The starting design is a 120-residue nanobody that sits against the strands of an AtuA-like ferredoxin-fold domain-containing protein from Pseudomonadota. All three binding loops (CDRs) meet the target, and the framework rests on nearby helical residues.

Target sequence: MKRTVLLREIASARTGDKGNVSCVSVWPYDPKHYEDIKASLTPERVAAAYPDLFRGAVERFEVPALHGFNFVLHDALEGGVNASLNLDFHGKSFSFLLLDLPVEVNDQ

Starting nanobody: EVQLVESGGGLVQPGGSLRLSCAASGFTLSDYFMHWVRQAPGKGLEWIGRIDDDGDTHYAPSLKSLVTISRDNSKNTLYLQMNSLRAEDTATYYCVRSQGIKSPGPELHWGQGTTVTVSS

Co-folded model of the target and the binder:
């Protein structure tokens, strides 16, 4: 049976940056959810969920040996929400935004 | 240069315990997600668990009661404690660095591995 949950219910996430590139790593708590997250949390869906923030390319790198994902957010700091409002919170805000996205899971 | 060197493997009897170490150099361990992965002879990679940069740990459900991941930031060293060892725990064990604040890309760094053999 399929059901919709928020990503934060089944995964942890962390934001990092290097220069003008921000990344969000996503790590399921249980490896059984890897394929569900892969199918549901696409780069296109991330970009569509926050189009004013993620104006550059959104790429997703799959890490199947570790059951995780790395989303690379090009130009997010330059094209979106005013990061100066929250000096150190900008990176944590990106992971928080992804963690609030609904994903479909199979409860087998 | 980023280096990960596992140690502490060897021969152990079933039911025994063993602690593996992963000495990290060239980076600060607590800035990254760190994982333990194993590969039994002739098998694929099996993820054991991870420690997040904030210290939270997560484990494969089948191993959750048998293993503990920890780190000592003052020694820049990651640990895997294994208890109640069984023959199926015979494998090469790797520590792996994944993404972190200072390396957000998809790069993985692997140690060379340490071999654990569980045999009577």
């Amino acid at each position: 049976m399929k059901r919709t949950v928020l990503l934060r219910e089944i995964a942890s996430a962390r934001t990092g940056d290097k220069g003008n590139v921000s990344c969000v790593s996503v790590w399921p708590y249980d490896p059984k959810h890897y394929e569900d997250i892969k199918a549901s949390l696409t780069p296109e869906r991330v970009a569509a969920a926050y189009p004013d923030l993620f104006r550059g390319a959104v790429e997703r790198f799959e890490v199947p040996a570790l059951h995780g994902f790395n989303f690379v957010l090009h130009d997010a700091l330059e094209g979106g929400v005013n990061a100066s409002l929250n000096l150190d919170f900008h990176g944590k805000s990106f992971s928080f935004l992804l963690l609030d996205l609904p994903v479909e899971v199979n409860d087998q | 240069e980023v280096q990960l060197v596992e140690s502490g493997g060897g021969l152990v009897q079933p039911g025994g315990s063993l602690r593996l170490s992963c000495a990290a150099s060239g980076f600060t361990l607590s800035d990254y997600f760190m994982h333990w992965v194993r590969q039994a002879p002739g098998k694929g990679l099996e993820w054991i668990g991870r420690i997040d940069d904030d210290g939270d740990t997560h484990y494969a459900p089948s191993l959750k009661s048998l293993v503990t991941i920890s780190r000592d930031n003052s020694k820049n060293t990651l640990y895997l404690q294994m208890n109640s060892l069984r023959a199926e725990d015979t494998a090469t064990y790797y520590c792996v660095r994944s993404q972190g604040i200072k390396s957000p890309g998809p790069e993985l760094h692997w140690g060379q591995g340490t071999t654990v053999t569980v045999s009577s």

Numbering runs sequentially along each chain, without an antibody scheme. Target Trp27 is surrounded by binder Phe33, His35, Arg50, Ser98 and Gln99. Aspartates in CDR2 pair with target Arg14, while CDR3 stretches from target Gly16 to Leu66. The structures here are computed, so every effect on binding is a prediction rather than a measurement. Each variant is built on and compared with the current lead, initially the starting design.

## Variant 1: H35E, R50V

In CDR1, His35 touches target Trp27 and Leu66. In CDR2, Arg50 lies against that tryptophan and hydrogen-bonds to the target backbone at Trp27 and Pro28. What do glutamate and valine do here?

Prediction: Predicted affinity falls sharply, and no reliable pose emerges. A negative charge beside nonpolar residues and the loss of arginine's hydrogen bonds may both contribute.

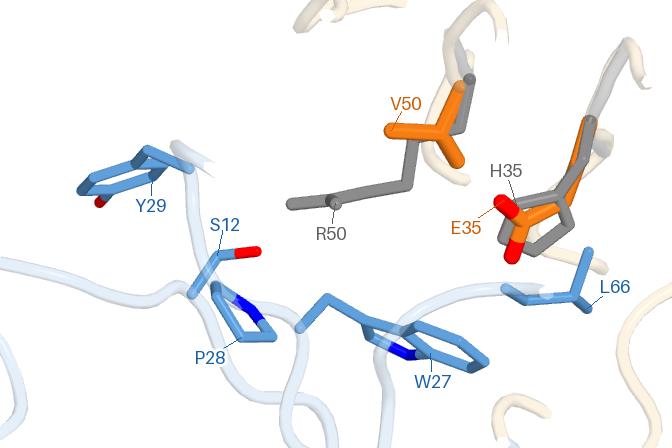
R50V and H35E laid onto the lead's pose, with old side chains gray, new ones orange, and target residues including Trp27, Pro28 and Leu66 blue. Each close-up shows one of several predicted models, with close polar atoms joined by dashes; only those that persist from model to model count as bonds in the text.

## Variant 2: H58M, P106M

His58 in CDR2 rests on target Tyr29, and Pro106 in CDR3 on target Phe61. How do two methionines compare?

Prediction: The pair is expected to hurt. The binder's placement becomes uncertain, perhaps because flexible chains replace rings that fit these aromatic partners.

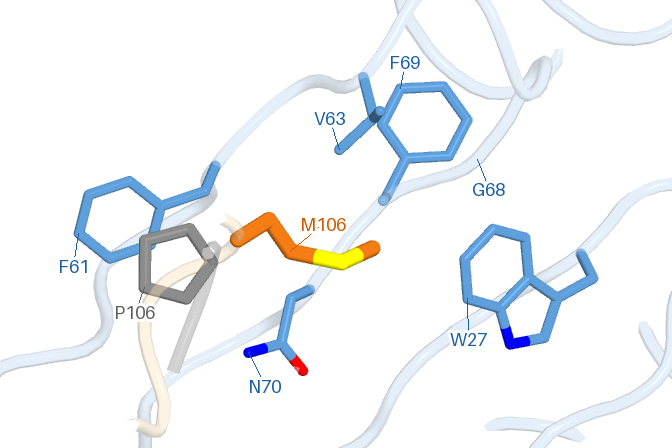
P106M near target Phe61, Val63 and Asn70.

## Variant 3: R50V, D52K, D54Y

Within CDR2, Arg50 bonds to the target backbone, Asp52 grazes target Ser12, and Asp54 forms a salt bridge with target Arg14. What follows from rearranging these charges?

Prediction: A large drop in affinity is expected, with no dependable pose. R50V is a suspect shared with variant 1, although a less acidic loop may also suit target Arg14 poorly.

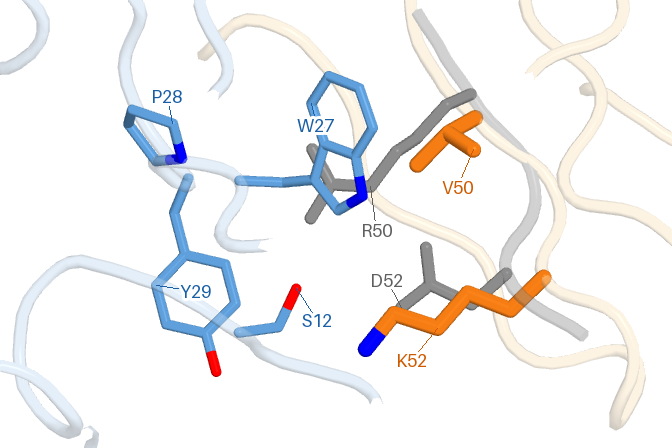
R50V and D52K near target Ser12, Trp27 and Pro28.

## Variant 4: H35I, P104T

Binder His35 contacts target Trp27 and Leu66. Pro104 in CDR3 covers target Gly16, Asp17, Lys18 and Cys23, and its backbone hydrogen-bonds to target Asn70. How do branched replacements fare?

Prediction: They are expected to reduce affinity greatly. No clear pose is available, but isoleucine may fit poorly where the flat histidine sits.

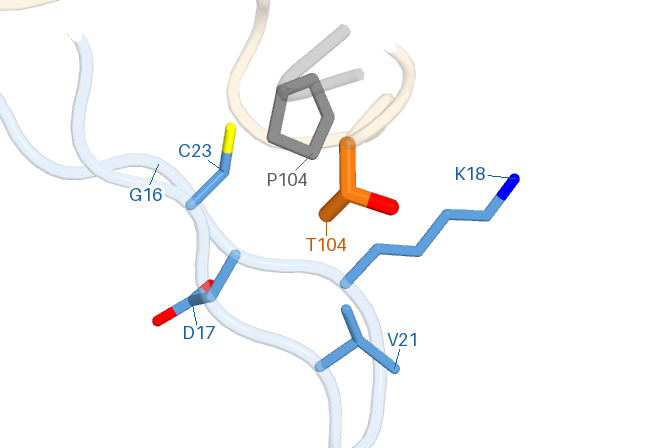
P104T near target Gly16, Asp17, Lys18 and Cys23.

## Variant 5: Y59F, V96E, S98R

Tyr59 in CDR2 has no lasting target contact. In CDR3, Val96 brushes target Leu66 and Ser98 meets target Trp27. What happens when a hydroxyl goes and two charges arrive?

Prediction: Predicted affinity falls steeply, leaving the pose unresolved. Burying charges near this nonpolar patch is a plausible cost.

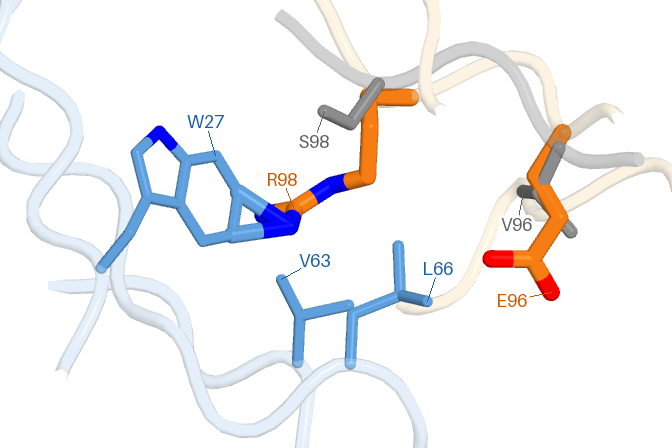
S98R and V96E near target Trp27, Val63 and Leu66.

## Variant 6: P104N, P106K

Binder Pro104 lies along target Gly16 to Lys18, and binder Pro106 against target Phe61. What if both become polar?

Prediction: This is expected to hurt. The binder has no well-defined placement, and lysine may be a poor partner for the aromatic surface.

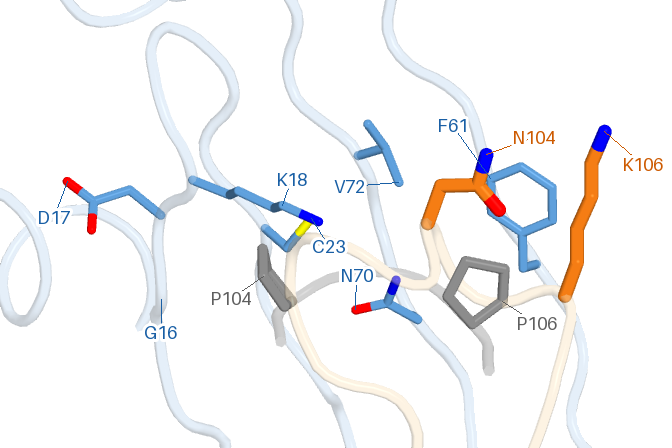
P104N and P106K laid onto the lead's pose near target Asp17, Phe61 and Asn70.

## Variant 7: H35M, S98L, P104D

Binder His35 and Ser98 both touch target Trp27, while binder Pro104 sits by target Asp17 and Lys18. What do two nonpolar residues and an acid bring?

Prediction: Predicted affinity is essentially unchanged, so the current lead stays. Binder Met35 and Leu98 keep their predecessors' partners, suggesting that this patch accepts some nonpolar replacements. Binder Asp104 only skims the target, and contacts elsewhere are both gained and lost.

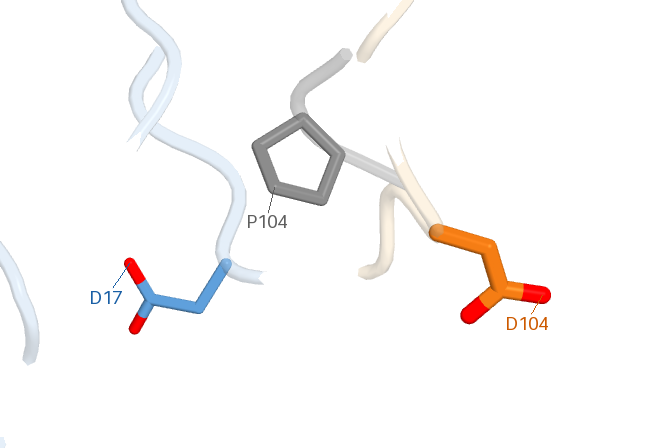
P104D near target Asp17, with the old binder laid onto the new pose.

## Variant 8: H58G, Q99V

Binder His58 touches target Tyr29, and Gln99 in CDR3 reaches target Ser25, Trp27 and Asn70. What is the effect of shortening both?

Prediction: Predicted affinity falls. Binder Gly58 makes no stable contact, and Val99 retains only target Asn70. Hydrogen bonds from binder Arg50 to target Pro28 and binder Pro104 to target Asn70 also disappear, so a sparser interface is the likely cause.

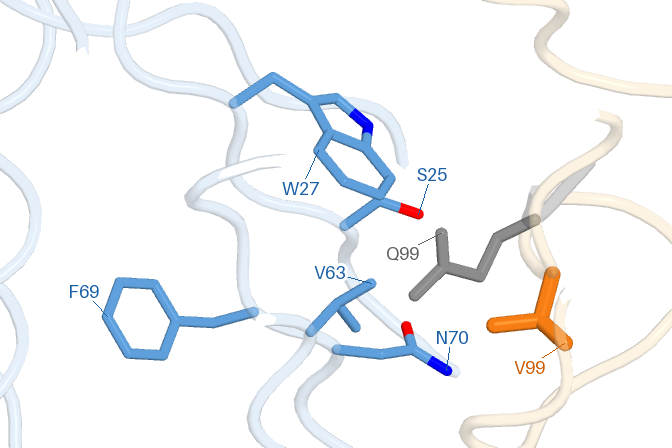
Q99V near target Ser25, Trp27 and Asn70.

## Variant 9: F33Q, L108Y

Phe33 in CDR1 lies against target Arg14 and Trp27, and Leu108 in CDR3 against target Val63 and Leu66. How does removing one ring and adding another play out?

Prediction: The mutations are expected to reduce affinity, and the pose is uncertain. Glutamine may give up useful aromatic packing, while tyrosine may crowd the leucine's site.

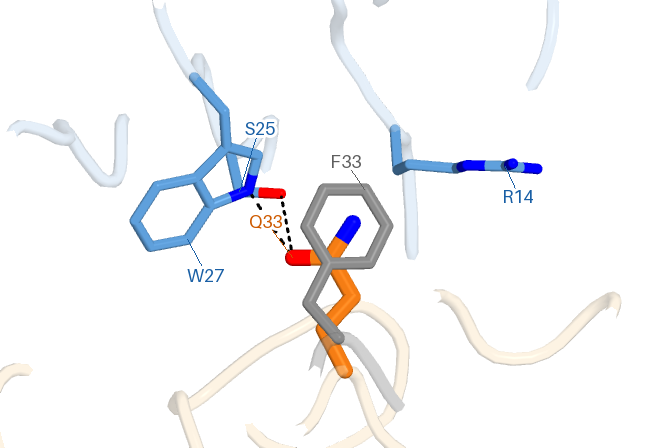
F33Q near target Arg14, Ser25 and Trp27.

## Variant 10: I101L, P104G

Ile101 in CDR3 lightly touches target Thr15 to Asp17, while binder Pro104 covers target Gly16 to Lys18 and Cys23. What do leucine and glycine change?

Prediction: Predicted affinity rises greatly, and this variant becomes the current lead. Binder Gly104 forms a backbone-to-backbone hydrogen bond with target Asp17, while binder Leu101 grazes target Arg14, Thr15 and Lys92. Binder Pro106 gains target Asn70, although binder Asp54 loses its salt bridge. Glycine's flexibility may let the loop settle more favorably, but neither mutation is tested alone.

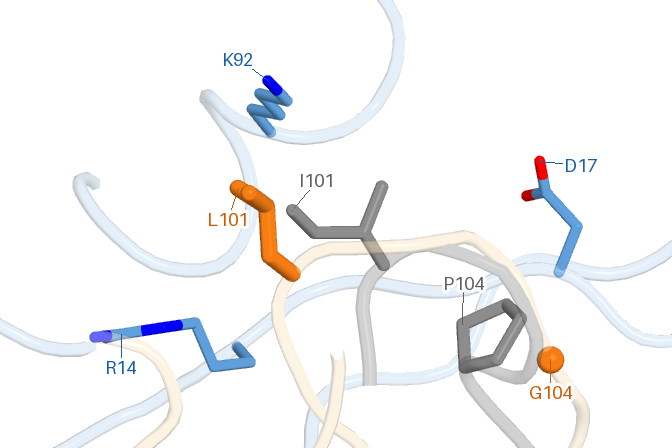
P104G and I101L near target Arg14, Asp17 and Lys92, with the old binder laid onto the new pose.

## Variant 11: S98F, G100Q, K102A

In CDR3, Ser98 touches target Trp27, Gly100 just reaches target Arg14, and Lys102 has no consistent partner. What comes of enlarging two residues and trimming the third?

Prediction: The trio is expected to enhance affinity and joins the current lead. Binder Phe98 spans target Ser25, Trp27, Leu66 and Asn70. Binder Gln100 meets target Cys23 and hydrogen-bonds to Asn70, and binder Ala102 touches target Lys18. The pose shifts, restoring binder Asp54's salt bridge but breaking binder Arg50's bonds to the target backbone. Fuller coverage of the strands probably outweighs that loss.

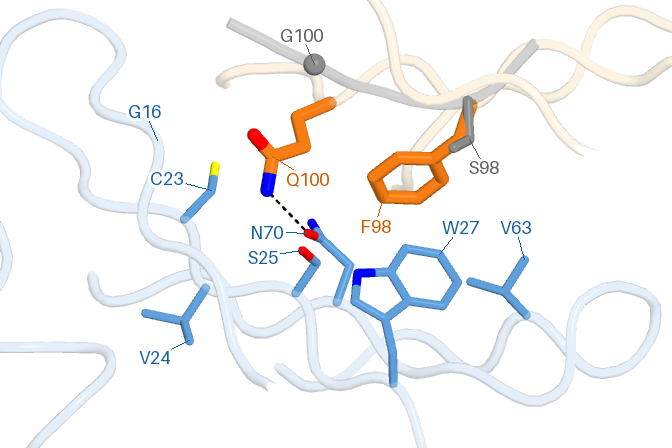
G100Q and S98F near target Cys23, Trp27 and Asn70, with the old binder laid onto the new pose.

## Variant 12: F98I, L108V

Binder Phe98 bridges the target's strands and Leu66, and binder Leu108 contacts target Val63 and Leu66. How do smaller nonpolar residues compare?

Prediction: They are expected to hurt badly. Binder Ile98 gains target Val63 but loses Ser25 and Asn70, and binder Val108 has no persistent contact. Reach and shape seem to matter alongside hydrophobicity.

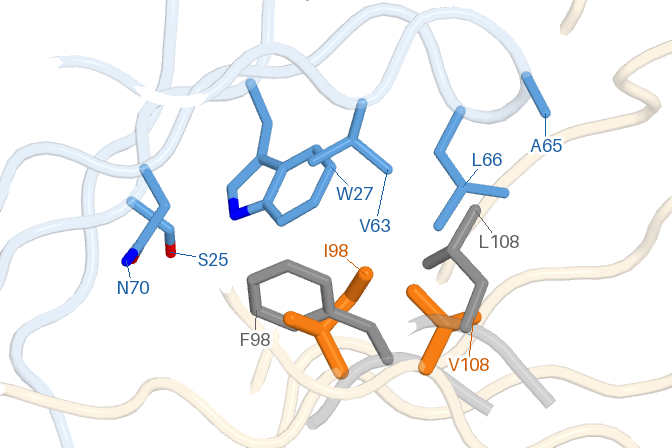
F98I and L108V near target Trp27, Val63 and Leu66.

## Variant 13: D52N, A102M

Binder Asp52 now grazes target Arg14, and binder Ala102 rests on target Lys18. What if the first loses its charge and the second grows?

Prediction: Predicted affinity holds about level, and the current lead is kept. Binder Asn52 remains marginal, while binder Met102 adds target Val21. Both positions appear to allow some variation.

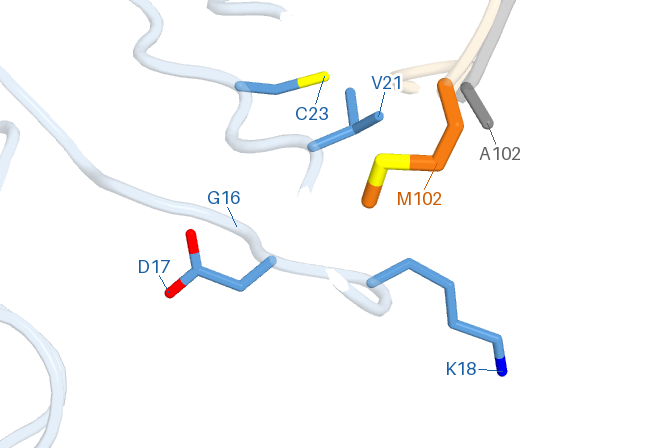
A102M near target Lys18 and Val21.

## Variant 14: D52E, D53E, F98W

Binder Asp52 brushes target Arg14, which forms a salt bridge with binder Asp53. Binder Phe98 covers target Ser25, Trp27, Leu66 and Asn70. What do larger versions of each do?

Prediction: Predicted affinity falls. Binder Glu52 skims target Ser12, binder Glu53 keeps the salt bridge, and binder Trp98 adds target Val63. These contacts do not explain the decline.

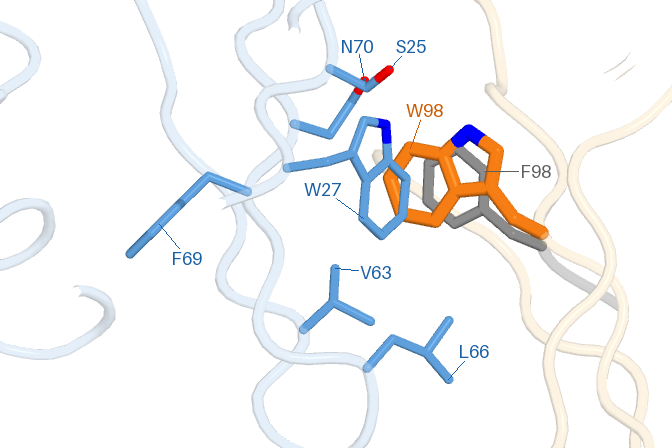
F98W near target Trp27, Val63 and Leu66.

## Variant 15: F98W, L101I

Binder Phe98 lies across target Trp27 and Leu66, while binder Leu101 lightly contacts target Lys18 and Cys23. How does tryptophan fare alongside a return to isoleucine?

Prediction: This pairing is expected to reduce affinity sharply. Binder Trp98 trades target Leu66 for Val63 and Phe69, and binder Ile101 grazes target Cys23, Asn70 and Val72. Both tryptophan variants suggest that the ring is too bulky, although neither isolates it.

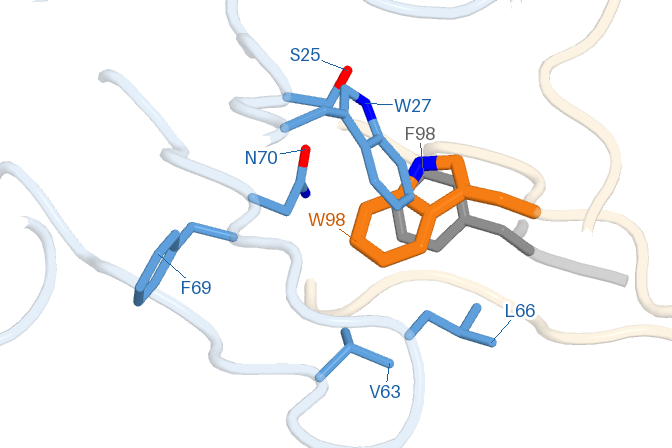
F98W near target Ser25, Trp27 and Phe69.

## Variant 16: F33P, F98P

Binder Phe33 and Phe98 both press on target Trp27, and the former also meets target Arg14. What happens with proline at both sites?

Prediction: The change is expected to hurt. Binder Pro33 scarcely reaches target Trp27, binder Pro98 keeps only target Trp27 and Leu66, and binder Asp54 loses its salt bridge. Reduced aromatic packing probably outweighs new hydrogen bonds elsewhere.

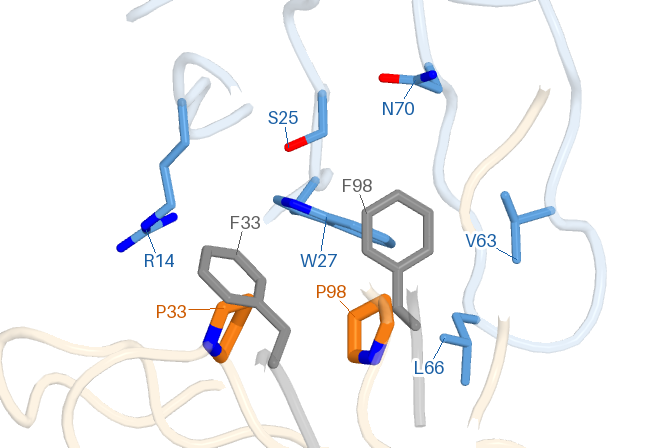
F98P and F33P near target Arg14, Trp27 and Leu66.

## The best design and what the target wants

Variant 11 is the best overall, carrying S98F, G100Q, I101L, K102A and P104G. Its predicted affinity is far above that of the start, with moderate confidence in the modeled interface.

Final nanobody: EVQLVESGGGLVQPGGSLRLSCAASGFTLSDYFMHWVRQAPGKGLEWIGRIDDDGDTHYAPSLKSLVTISRDNSKNTLYLQMNSLRAEDTATYYCVRFQQLASGGPELHWGQGTTVTVSS

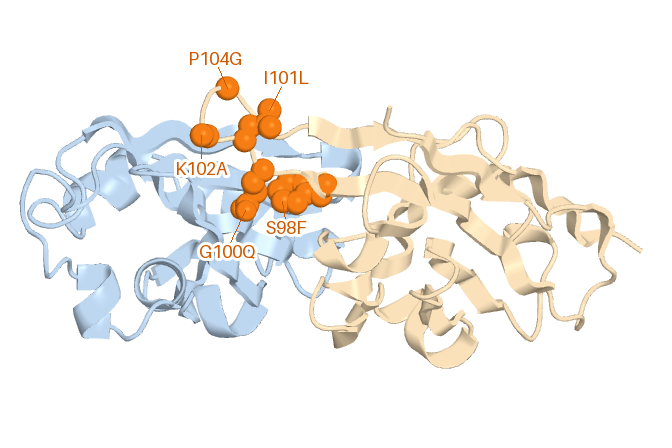
The final complex, with the target pale blue, the binder pale orange, and side chains that differ from the start as orange spheres.

The predictions favor close packing around target Trp27, Val63 and Leu66. The binder supplies it through rings at Phe33, His35, Trp47 and Phe98, the long side chain of Arg50, and the nonpolar reach of Leu108. Around this core, they favor binder aspartates at 53 and 54 facing target Arg14, a hydrogen-bonding glutamine at 100 facing target Asn70, and proline at 106 against target Phe61. Binder Leu101 and Gly104 are favored as a pair, while positions 52 and 102 look more forgiving.

Because the mutations come in groups, rules for single positions remain inferences. With that caution, the predictions argue against adding charges beside the nonpolar patch, replacing binder Arg50 with valine, resizing binder Leu108, or exchanging either core phenylalanine for a differently shaped residue.